Student: What kind of surface does this binder cover? The target is an integral membrane protein from Rhodopirellula, possibly just one domain of it.

Target sequence: MTTRRFHFDAATLAWMLVAIAMQASLRADEPSVISVTLADRELSESSGMVFSSTDPSCIWSHNDSGDRARLFAFDAKTGEATGQWDLQGVTAVDWEDLAMLPPVNAGGPTRLVIADSGDNQKRRDHIELLVIDEMDPRKSGVVTRENVRVLRVKYPDGAQDCEAIWFDEPSQGLILLCKRFTPWVGLYHVALKDGGNEESSTDLVAELIQRLPLALATAADRDPVTGDIWVSTYWQAIKFAKADHVTLKTQMSQTPVAFDLPKLRQIEAIAVDSESNVWVTSEGSPAPLVRLNVR

Starting binder: MTEEEKEQRKQFLGIYKGQILKFIKYRADDDDDDGLSETDKEEAEKLLVAVFASMILRIDNDDDDDELSEETEKRFEKLEKIVFKRI

Structure prediction before any mutation:
Amino acid sequence: MTTRRFHFDAATLAWMLVAIAMQASLRADEPSVISVTLADRELSESSGMVFSSTDPSCIWSHNDSGDRARLFAFDAKTGEATGQWDLQGVTAVDWEDLAMLPPVNAGGPTRLVIADSGDNQKRRDHIELLVIDEMDPRKSGVVTRENVRVLRVKYPDGAQDCEAIWFDEPSQGLILLCKRFTPWVGLYHVALKDGGNEESSTDLVAELIQRLPLALATAADRDPVTGDIWVSTYWQAIKFAKADHVTLKTQMSQTPVAFDLPKLRQIEAIAVDSESNVWVTSEGSPAPLVRLNVR
Amino acid sequence: MTEEEKEQRKQFLGIYKGQILKFIKYRADDDDDDGLSETDKEEAEKLLVAVFASMILRIDNDDDDDELSEETEKRFEKLEKIVFKRI
Repeated sequence: MTTRRFHFDAATLAWMLVAIAMQASLRADEPSVISVTLADRELSESSGMVFSSTDPSCIWSHNDSGDRARLFAFDAKTGEATGQWDLQGVTAVDWEDLAMLPPVNAGGPTRLVIADSGDNQKRRDHIELLVIDEMDPRKSGVVTRENVRVLRVKYPDGAQDCEAIWFDEPSQGLILLCKRFTPWVGLYHVALKDGGNEESSTDLVAELIQRLPLALATAADRDPVTGDIWVSTYWQAIKFAKADHVTLKTQMSQTPVAFDLPKLRQIEAIAVDSESNVWVTSEGSPAPLVRLNVR
Repeated sequence: MTEEEKEQRKQFLGIYKGQILKFIKYRADDDDDDGLSETDKEEAEKLLVAVFASMILRIDNDDDDDELSEETEKRFEKLEKIVFKRI
């Protein structure tokens, strides 16, 4: 198991920057615009982040491995801690990211899916996706065990270290993106036939979509407005732009646009708000929250 | 693959190369005791050039670019070992 440290590098990659500039989107010249501190020192190893659908001014986050099963909520503009929710009777093995899901039925609550999917040593015979109704991010409480659905997911090609998840609206399924140093990492689809309301004992098998030459992806999120996919690494945020009427496979196959991240301790979470602003956080106690200047 | 598809995959690999180059430079510019030596930096850069060239060649030849040759895998193992040295 390796310890990771990050700084922004001056790149001798002029040719690659020219190729990137031929994409339909512009790179930001500055890595960040707004920085606040998430005011709860118990969130020390933030590994996932998503904006609340219930209150879009708030974010949800969680620790990496070693914490109990809980979610933290913060006001994104001020960093104020607004809530904390324990998942009763749940063992957190290695929580790596989370995403919003639509309601099961129109008019119902939005939901959260938490990826208990970390497997750096590739020892797990399955991962778990935890599905709950979204709580009020400005309150604290307990999610009782009966209100936590556990989806057990296996990969068709053996254990994988998945560190990024998002909901794919066109397929109504979940997308898992693996992390490793070498290229041709797996991108997987998990079909949600009951919309994520499957029986907890049911094993699902992920379907390999494709392999990508993307190193060290730590988190991802889907822009709820544009459908763009944002992936964080330790030192870059990477955008896969959504064009009209293209499949996810086509979207993720095109050359992405890369933006340098600010110098932080260890960036492992990214989220896109309802106005298409991109935010990252990092390890730290208290953790920083930074809005990127990526337009 | 069409020529357009080959070009897009090469450009995507260019992003990957850039990510690893930034990591190498970050590790080399690190002021603490676990930073990369100049010798390690030079070896890592040389390995990266070699693996990138190999992957580009496979795309140009319509080889299955989702699998790495044994030689390329060994170079990636060496490269990974160097860049994560002492961390």

Tutor: It covers a largely hydrophobic patch of loops and strands, including Phe181, Pro183, Trp184, Pro213, Trp235 and Pro256, mainly with its first and third helices. Numbers above 87 belong to the target, and lower ones to the binder unless I say otherwise. Every structure and binding effect here is computed, not measured. We compare each mutant with the template, the best design so far.

Student: Glu80, in helix 3, rests against Phe181. Does Glu80 to Lys make this a weaker binder?

Tutor: Yes, it is predicted to be weaker. Lys80 still meets Phe181, but the binder shifts, and Val83 loses that ring while Gln8 loses its hydrogen bond to Thr255. The charge reversal may disturb how the helices sit.

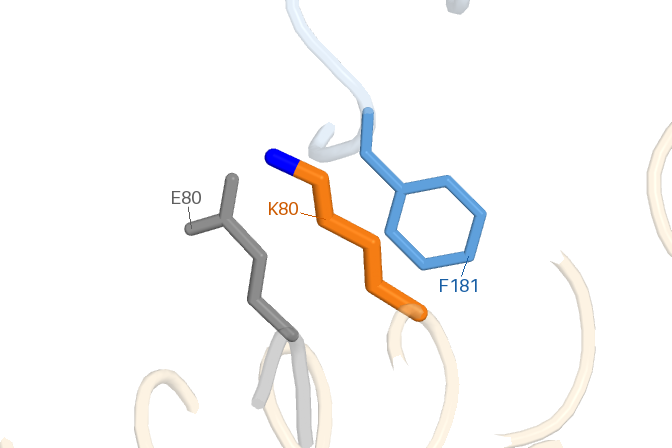
Glu80 to Lys beside Phe181, with the old side chain gray, the new one orange and target residues blue. Throughout, dashed lines are the polar contacts of just the one model drawn; only those that persist from model to model count as bonds in the text.

Student: In helix 1, Arg9 touches Trp184, Phe12 nestles among Leu212, Pro213, Phe240 and Pro256, and Lys25 has no steady partner. True or false: Arg9 to Leu, Phe12 to Leu and Lys25 to Ala together would outperform the template.

Tutor: False, the mutant is predicted to do far worse, and no reliable bound arrangement emerges. Leucine may underfill the Phe12 pocket, but three simultaneous changes leave the blame uncertain.

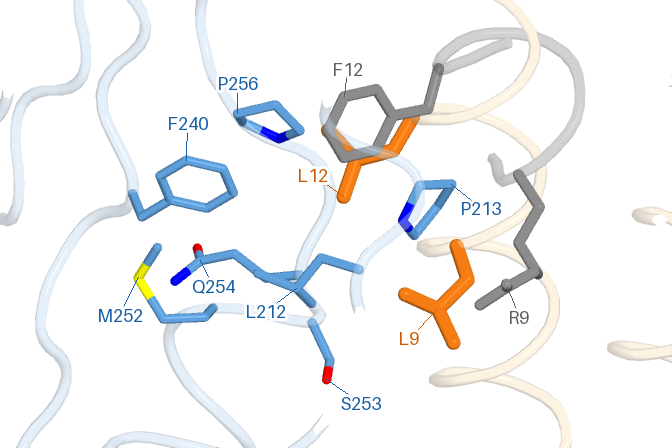
Phe12 to Leu and Arg9 to Leu, near Leu212, Pro213, Phe240 and Pro256.

Student: Imagine Gly18 to Lys, Met55 to Phe and Glu80 to Tyr. Gly18 has no partner, Met55 in helix 2 touches Pro183, and Glu80 touches Phe181. How would affinity compare?

Tutor: Predicted affinity is lower. Phe55 adds Trp184, Tyr80 keeps Phe181, and Lys18 finds nothing. However, Ile20 and Leu79 leave Phe181, and Arg9 leaves Trp184. The bulkier rings may displace existing packing.

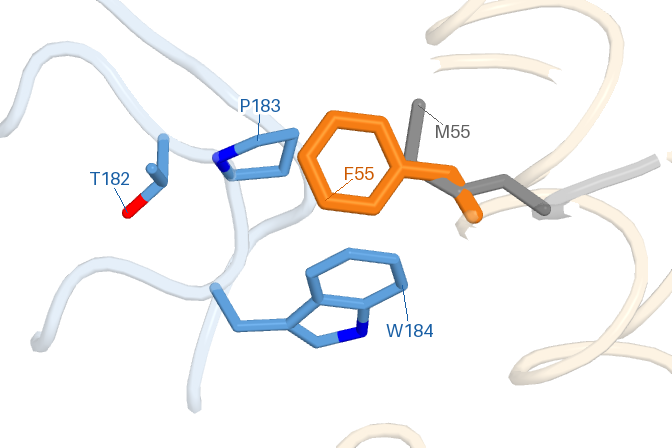
Met55 to Phe beside Thr182, Pro183 and Trp184.

Student: Tyr16 hydrogen-bonds to the Phe181 backbone and lies against Pro183, Pro213 and Ala215. Phe12 fills its pocket, and Lys17 is free. Do Phe12 to Tyr, Tyr16 to Leu and Lys17 to Ile make the association less stable?

Tutor: Yes, less stable in the model. Tyr12 gains a hydrogen bond to the Met252 backbone but loses Leu212, and Ile17 only grazes the target's Leu17. Leu16 gives up both the hydrogen bond and Pro213, a plausible cost, though not an isolated one.

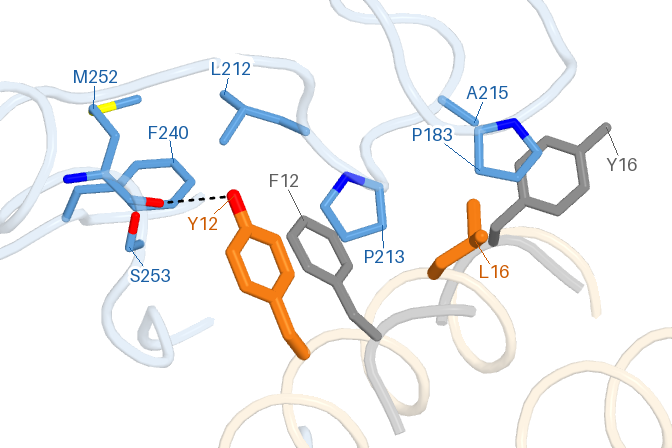
Phe12 to Tyr and Tyr16 to Leu, around Pro183, Pro213, Ala215 and Met252.

Student: With Tyr16 to Glu alone, replacing that link to Phe181 and the prolines, does the mutant bind more tightly?

Tutor: No, less tightly, by prediction. Glu16 reaches Pro213, Leu214 and Ala215 and bonds to the Ala215 backbone, but abandons Phe181 and Pro183. Gln8 and Gln11 also lose their bonds to Thr255. Tyrosine probably suits this site because its ring covers nonpolar surface while its hydroxyl reaches the backbone.

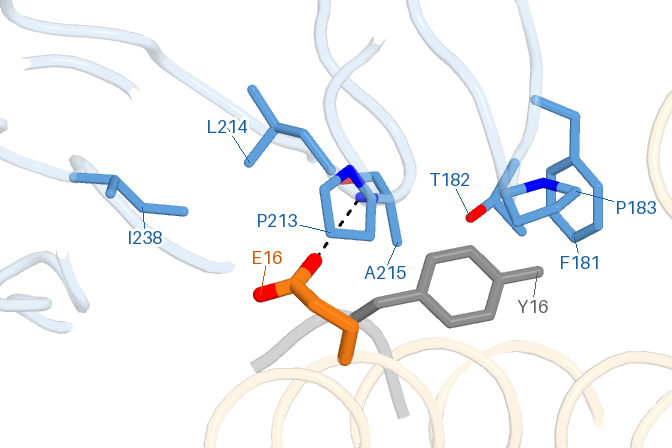
Tyr16 to Glu among Phe181, Pro183, Pro213 and Ala215.

Student: True or false: Tyr16 to Leu, Lys17 to Phe and Lys25 to Tyr would beat the template. Of the old residues, only Tyr16 holds the target, bridging those two loops.

Tutor: False, predicted binding is far poorer. Leu16 keeps only Pro183 and Ala215, and neither new ring finds a steady partner. Losing tyrosine probably matters again, though the contacts don't explain the larger drop.

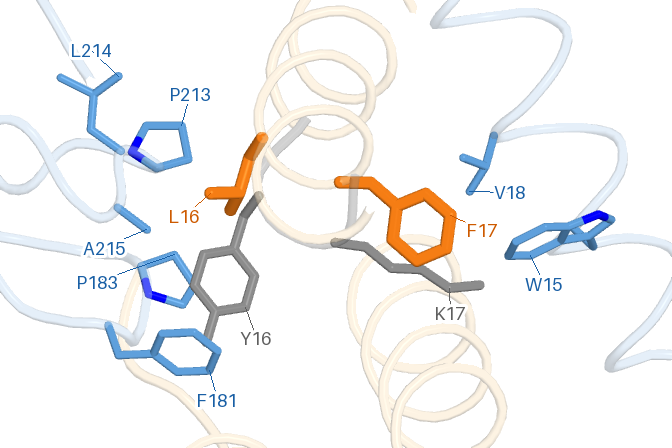
Tyr16 to Leu and Lys17 to Phe, with Phe181, Pro183, Pro213 and Ala215.

Student: Gln19, in helix 1, hydrogen-bonds to the Ala215 backbone. Imagine only Gln19 to Ser. How would affinity compare?

Tutor: Predicted affinity is higher, so this becomes the template. Ser19 lies against Trp235 and hydrogen-bonds to it and to Gln236. Ile20 also reaches Trp235, and Asp66 forms a salt bridge with Arg211. The shorter polar side chain probably lets the helix settle closer.

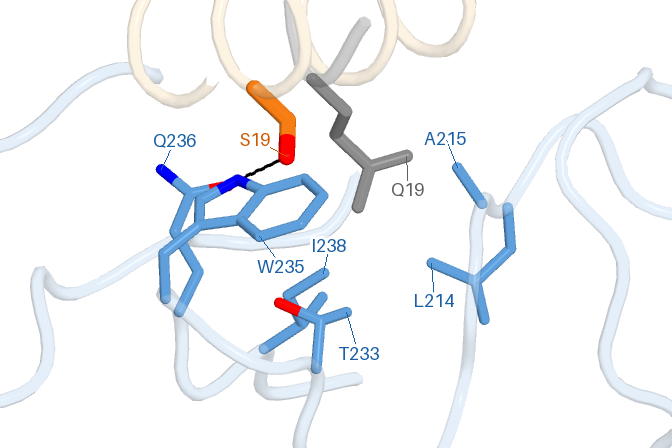
Gln19 to Ser near Ala215, Trp235 and Gln236.

Student: Arg9 touches Trp184, Ile15 touches Pro256, and Gly35 sits in a loop without a partner. Do Arg9 to Trp, Ile15 to Phe and Gly35 to Pro destabilize the association?

Tutor: No, it is predicted to become more stable, and all three carry forward. Trp9 spreads over Trp184, Gln210, Leu212, Pro213 and Ser253. Phe15 covers Ile238, Thr255, Pro256 and Ala258, while Pro35 stays uninvolved. Gln11 loses Thr255, but the broad rings probably bury enough surface to compensate. Their separate shares are unknown.

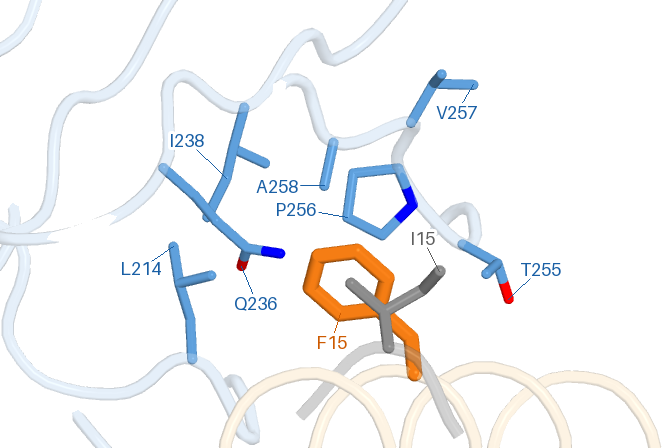
Ile15 to Phe against Ile238, Thr255, Pro256 and Ala258.

Student: Tyr26 now touches Lys263. In helix 3, Phe76 covers Phe181, Thr182 and Pro183, and Phe84 meets Phe181, Leu216 and Tyr234. Would Tyr26 to Arg, Phe76 to Arg and Phe84 to Tyr tighten binding?

Tutor: No, predicted binding is far weaker, with no dependable placement on the target. Arg26 might repel Lys263, and Arg76 would bring charge to a nonpolar patch, but neither explanation is tested alone.

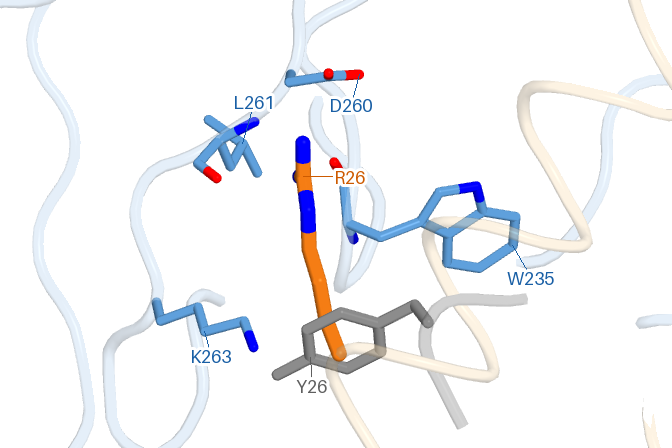
Tyr26 to Arg near Trp235, Asp260 and Lys263, with the mutant laid onto the earlier design's pose.

Student: Lys22 forms a salt bridge with Asp260, Phe23 rests on Trp235, and Phe76 covers Phe181 through Pro183. Do Lys22 to Arg, Phe23 to Ile and Phe76 to Leu weaken the binder?

Tutor: Yes, greatly, according to the prediction. Arg22 only brushes Asp260 and Trp235, Ile23 keeps Trp235, and Leu76 loses Phe181. Gln8 also slips off Ser253. Trading two rings for smaller side chains may loosen the whole fit.

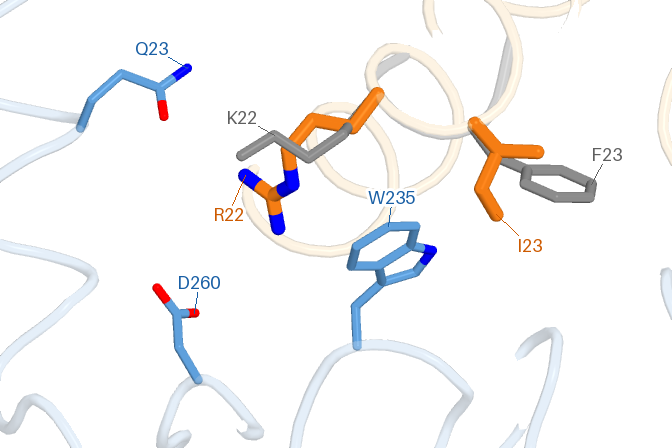
Lys22 to Arg and Phe23 to Ile near Trp235 and Asp260, with the old binder laid onto the new pose.

Student: Trp9 spans Trp184 to Ser253, the loop residue Asp66 pairs with Arg211, and Glu80 touches Phe181. True or false: Trp9 to Tyr, Asp66 to Trp and Glu80 to Leu would outperform the template.

Tutor: False, they are expected to underperform. Tyr9 bonds to the Arg211 backbone but keeps only Trp184 of its former partners. Trp66 exchanges the salt bridge for Trp184, and Leu80 adds Leu216. Phe12 loses Leu212, Ser253 and Gln254, so thinner packing at that end of helix 1 may be responsible.

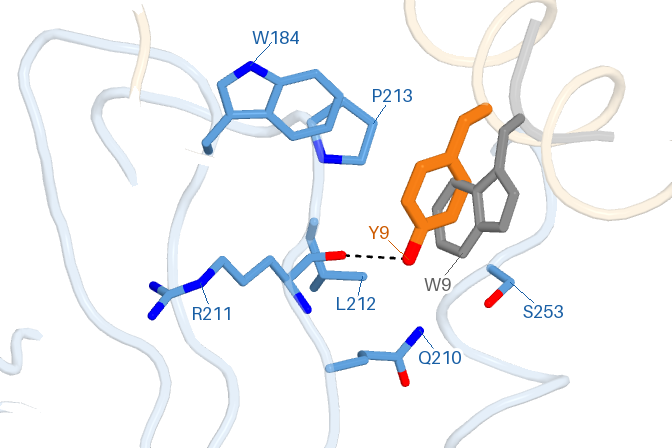
Trp9 to Tyr among Trp184, Arg211, Leu212 and Pro213.

Student: Imagine Gln8 to Phe, Asp66 to Tyr and Phe76 to Leu. Gln8 bonds to the Ser253 backbone, Asp66 pairs with Arg211, and Phe76 covers the Phe181 loop. How would affinity compare?

Tutor: It is predicted to be much lower. Phe8 merely skims Thr255, Tyr66 touches Trp184 and Arg211, and Leu76 retains only Thr182. Trp9 also loses much of its packing. Phenylalanine cannot make the Gln8 side-chain hydrogen bond, and Leu76 again looks suspect.

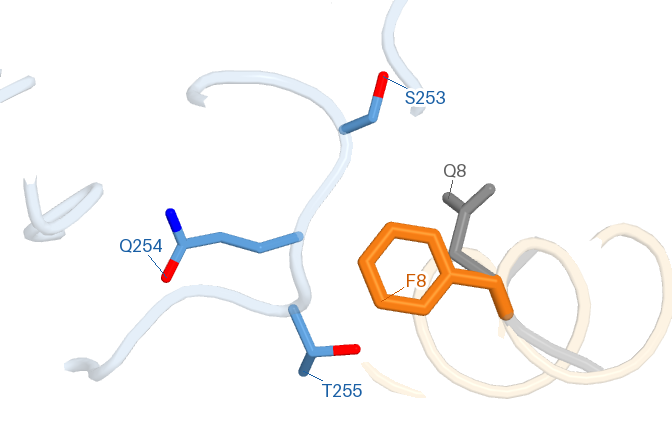
Gln8 to Phe near Ser253, Gln254 and Thr255, with the old binder laid onto the new pose.

Student: Asp62 has no steady partner, Asp66 has its Arg211 salt bridge, and the terminal Ile87 just grazes Gln266. Do Asp62 to Gly, Asp66 to Gln and Ile87 to Phe make the association less stable?

Tutor: No, computed stability rises, and this mutant becomes the template. Gln66 rests on Trp184 and hydrogen-bonds to Gln210 and the Arg211 backbone. Phe87 meets Tyr234 and Gly62 stays free, while Phe84 leaves Phe181. The new contacts plausibly outweigh the lost salt bridge, though no single substitution can claim the gain.

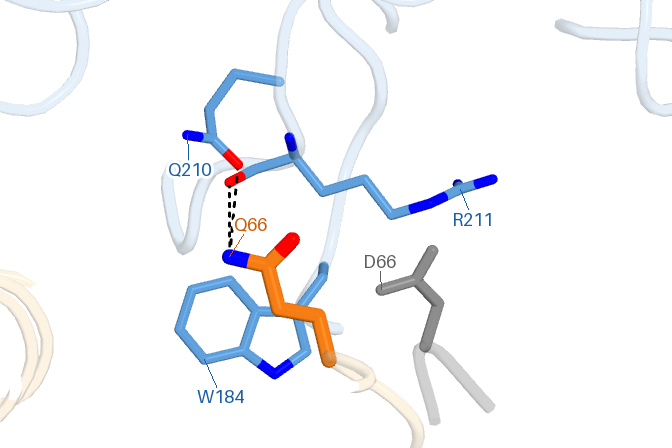
Asp66 to Gln beside Trp184, Gln210 and Arg211.

Student: Gln8 still touches Ser253 and bonds to its backbone. Does Gln8 to His bind more tightly?

Tutor: No, about as tightly in the prediction, so Gln8 stays. His8 preserves the hydrogen bond and leans on Gln254 instead. Either polar side chain seems able to do this job.

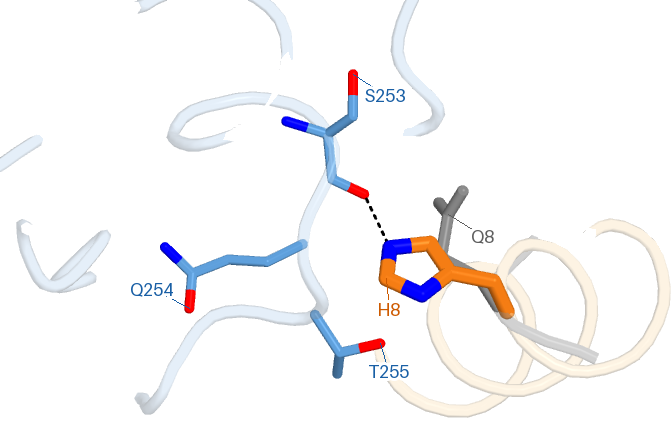
Gln8 to His beside Ser253, Gln254 and Thr255.

Student: Gln8 bonds to Ser253, Lys22 pairs with Asp260, and the loop residue Asp65 now has no steady partner. Do Gln8 to His, Lys22 to Ser and Asp65 to Pro weaken binding?

Tutor: No, predicted binding is essentially unchanged, and the template stands. His8 keeps its bond, Ser22 loses the salt bridge, and Pro65 touches Trp184 and makes a backbone hydrogen bond to it. The salt bridge may be dispensable, or its loss may be offset.

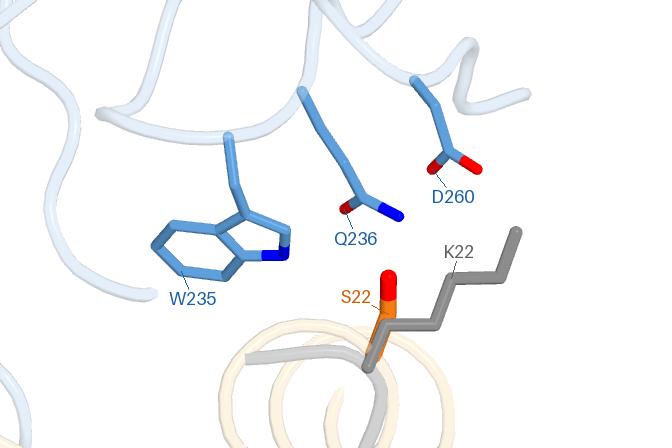
Lys22 to Ser near Trp235, Gln236 and Asp260.

Student: Asp40 in helix 2 and Asp65 lack partners, while Leu79 touches Phe181. True or false: Asp40 to Glu, Asp65 to Pro and Leu79 to Ala would outperform the template.

Tutor: False, the prediction is roughly a tie, so none is kept. Glu40 stays free, Pro65 meets Trp184, and Ala79 still reaches Phe181. Asp29 gains a salt bridge with Lys263 as Phe87 leaves Tyr234. Position 79 apparently needs little bulk in this combination.

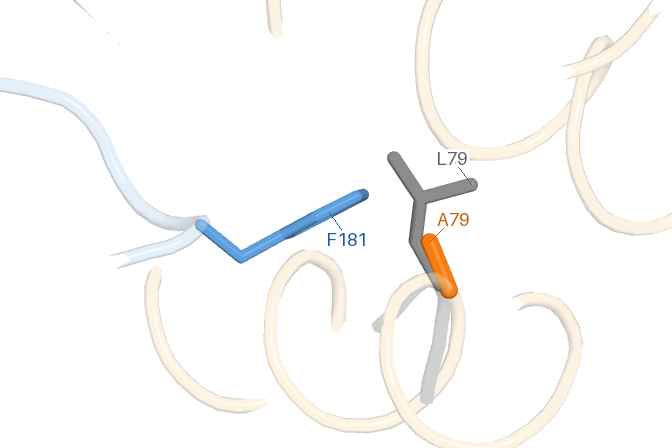
Leu79 to Ala beside Phe181, with the old binder laid onto the new pose.

Student: Imagine only Asp65 to Pro, at that uninvolved loop position. How would affinity compare?

Tutor: Predicted affinity is comparable, and Asp65 stays. Pro65 again packs against Trp184 and bonds to it through the backbone, so an added contact need not bring a gain. This also makes it less likely that proline masks large losses in the previous two mutants.

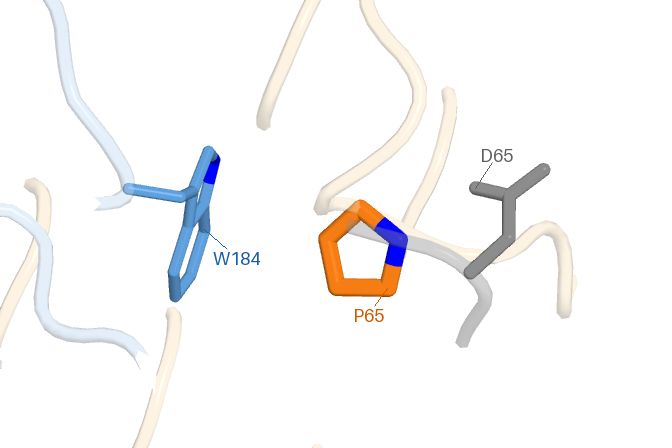
Asp65 to Pro beside Trp184, with the old binder laid onto the new pose.

Student: Which design comes out best overall?

Tutor: The one carrying Arg9 to Trp, Ile15 to Phe, Gln19 to Ser, Gly35 to Pro, Asp62 to Gly, Asp66 to Gln and Ile87 to Phe. It is predicted to bind far better than the start, with a confidently modelled interface.

Its sequence: MTEEEKEQWKQFLGFYKGSILKFIKYRADDDDDDPLSETDKEEAEKLLVAVFASMILRIDNGDDDQELSEETEKRFEKLEKIVFKRF

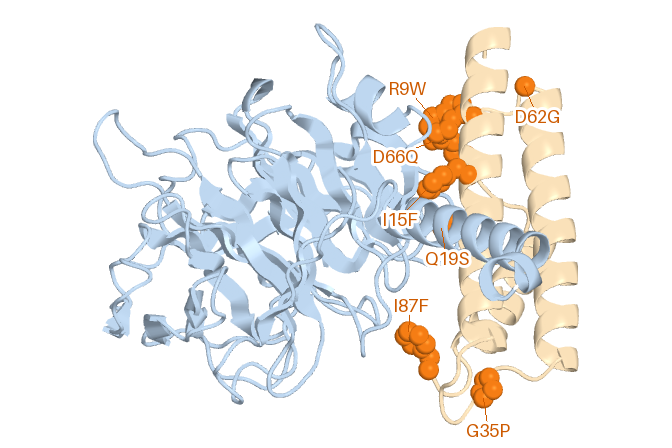
The whole final complex, with the target pale blue, the binder pale orange and side chains that differ from the start as orange spheres.

Student: So what does this target want from a binder?

Tutor: The predictions favor an aromatic face on helix 1: Trp9 and Phe12 around Leu212 and Pro213, Phe15 over Ile238 and Pro256, and Tyr16 reaching the Phe181 backbone. They favor small, polar Ser19 beside Trp235 and Gln236, and a hydrogen bond donor, glutamine or histidine, at position 8. Phe23 on Trp235, Phe76 on the Phe181 loop, Gln66 by Gln210 and Phe87 on Tyr234 complete the preferred arrangement, while positions 65 and 79 look tolerant.

The predictions disfavor replacing Tyr16, putting lysine at 80, and combinations that shrink the rings at 9, 12 or 76 or add rings that find no partner. The evidence is clearest at 8, 16, 19, 65 and 80, where substitutions appear alone. Elsewhere, the preferences are inferred from groups of changes.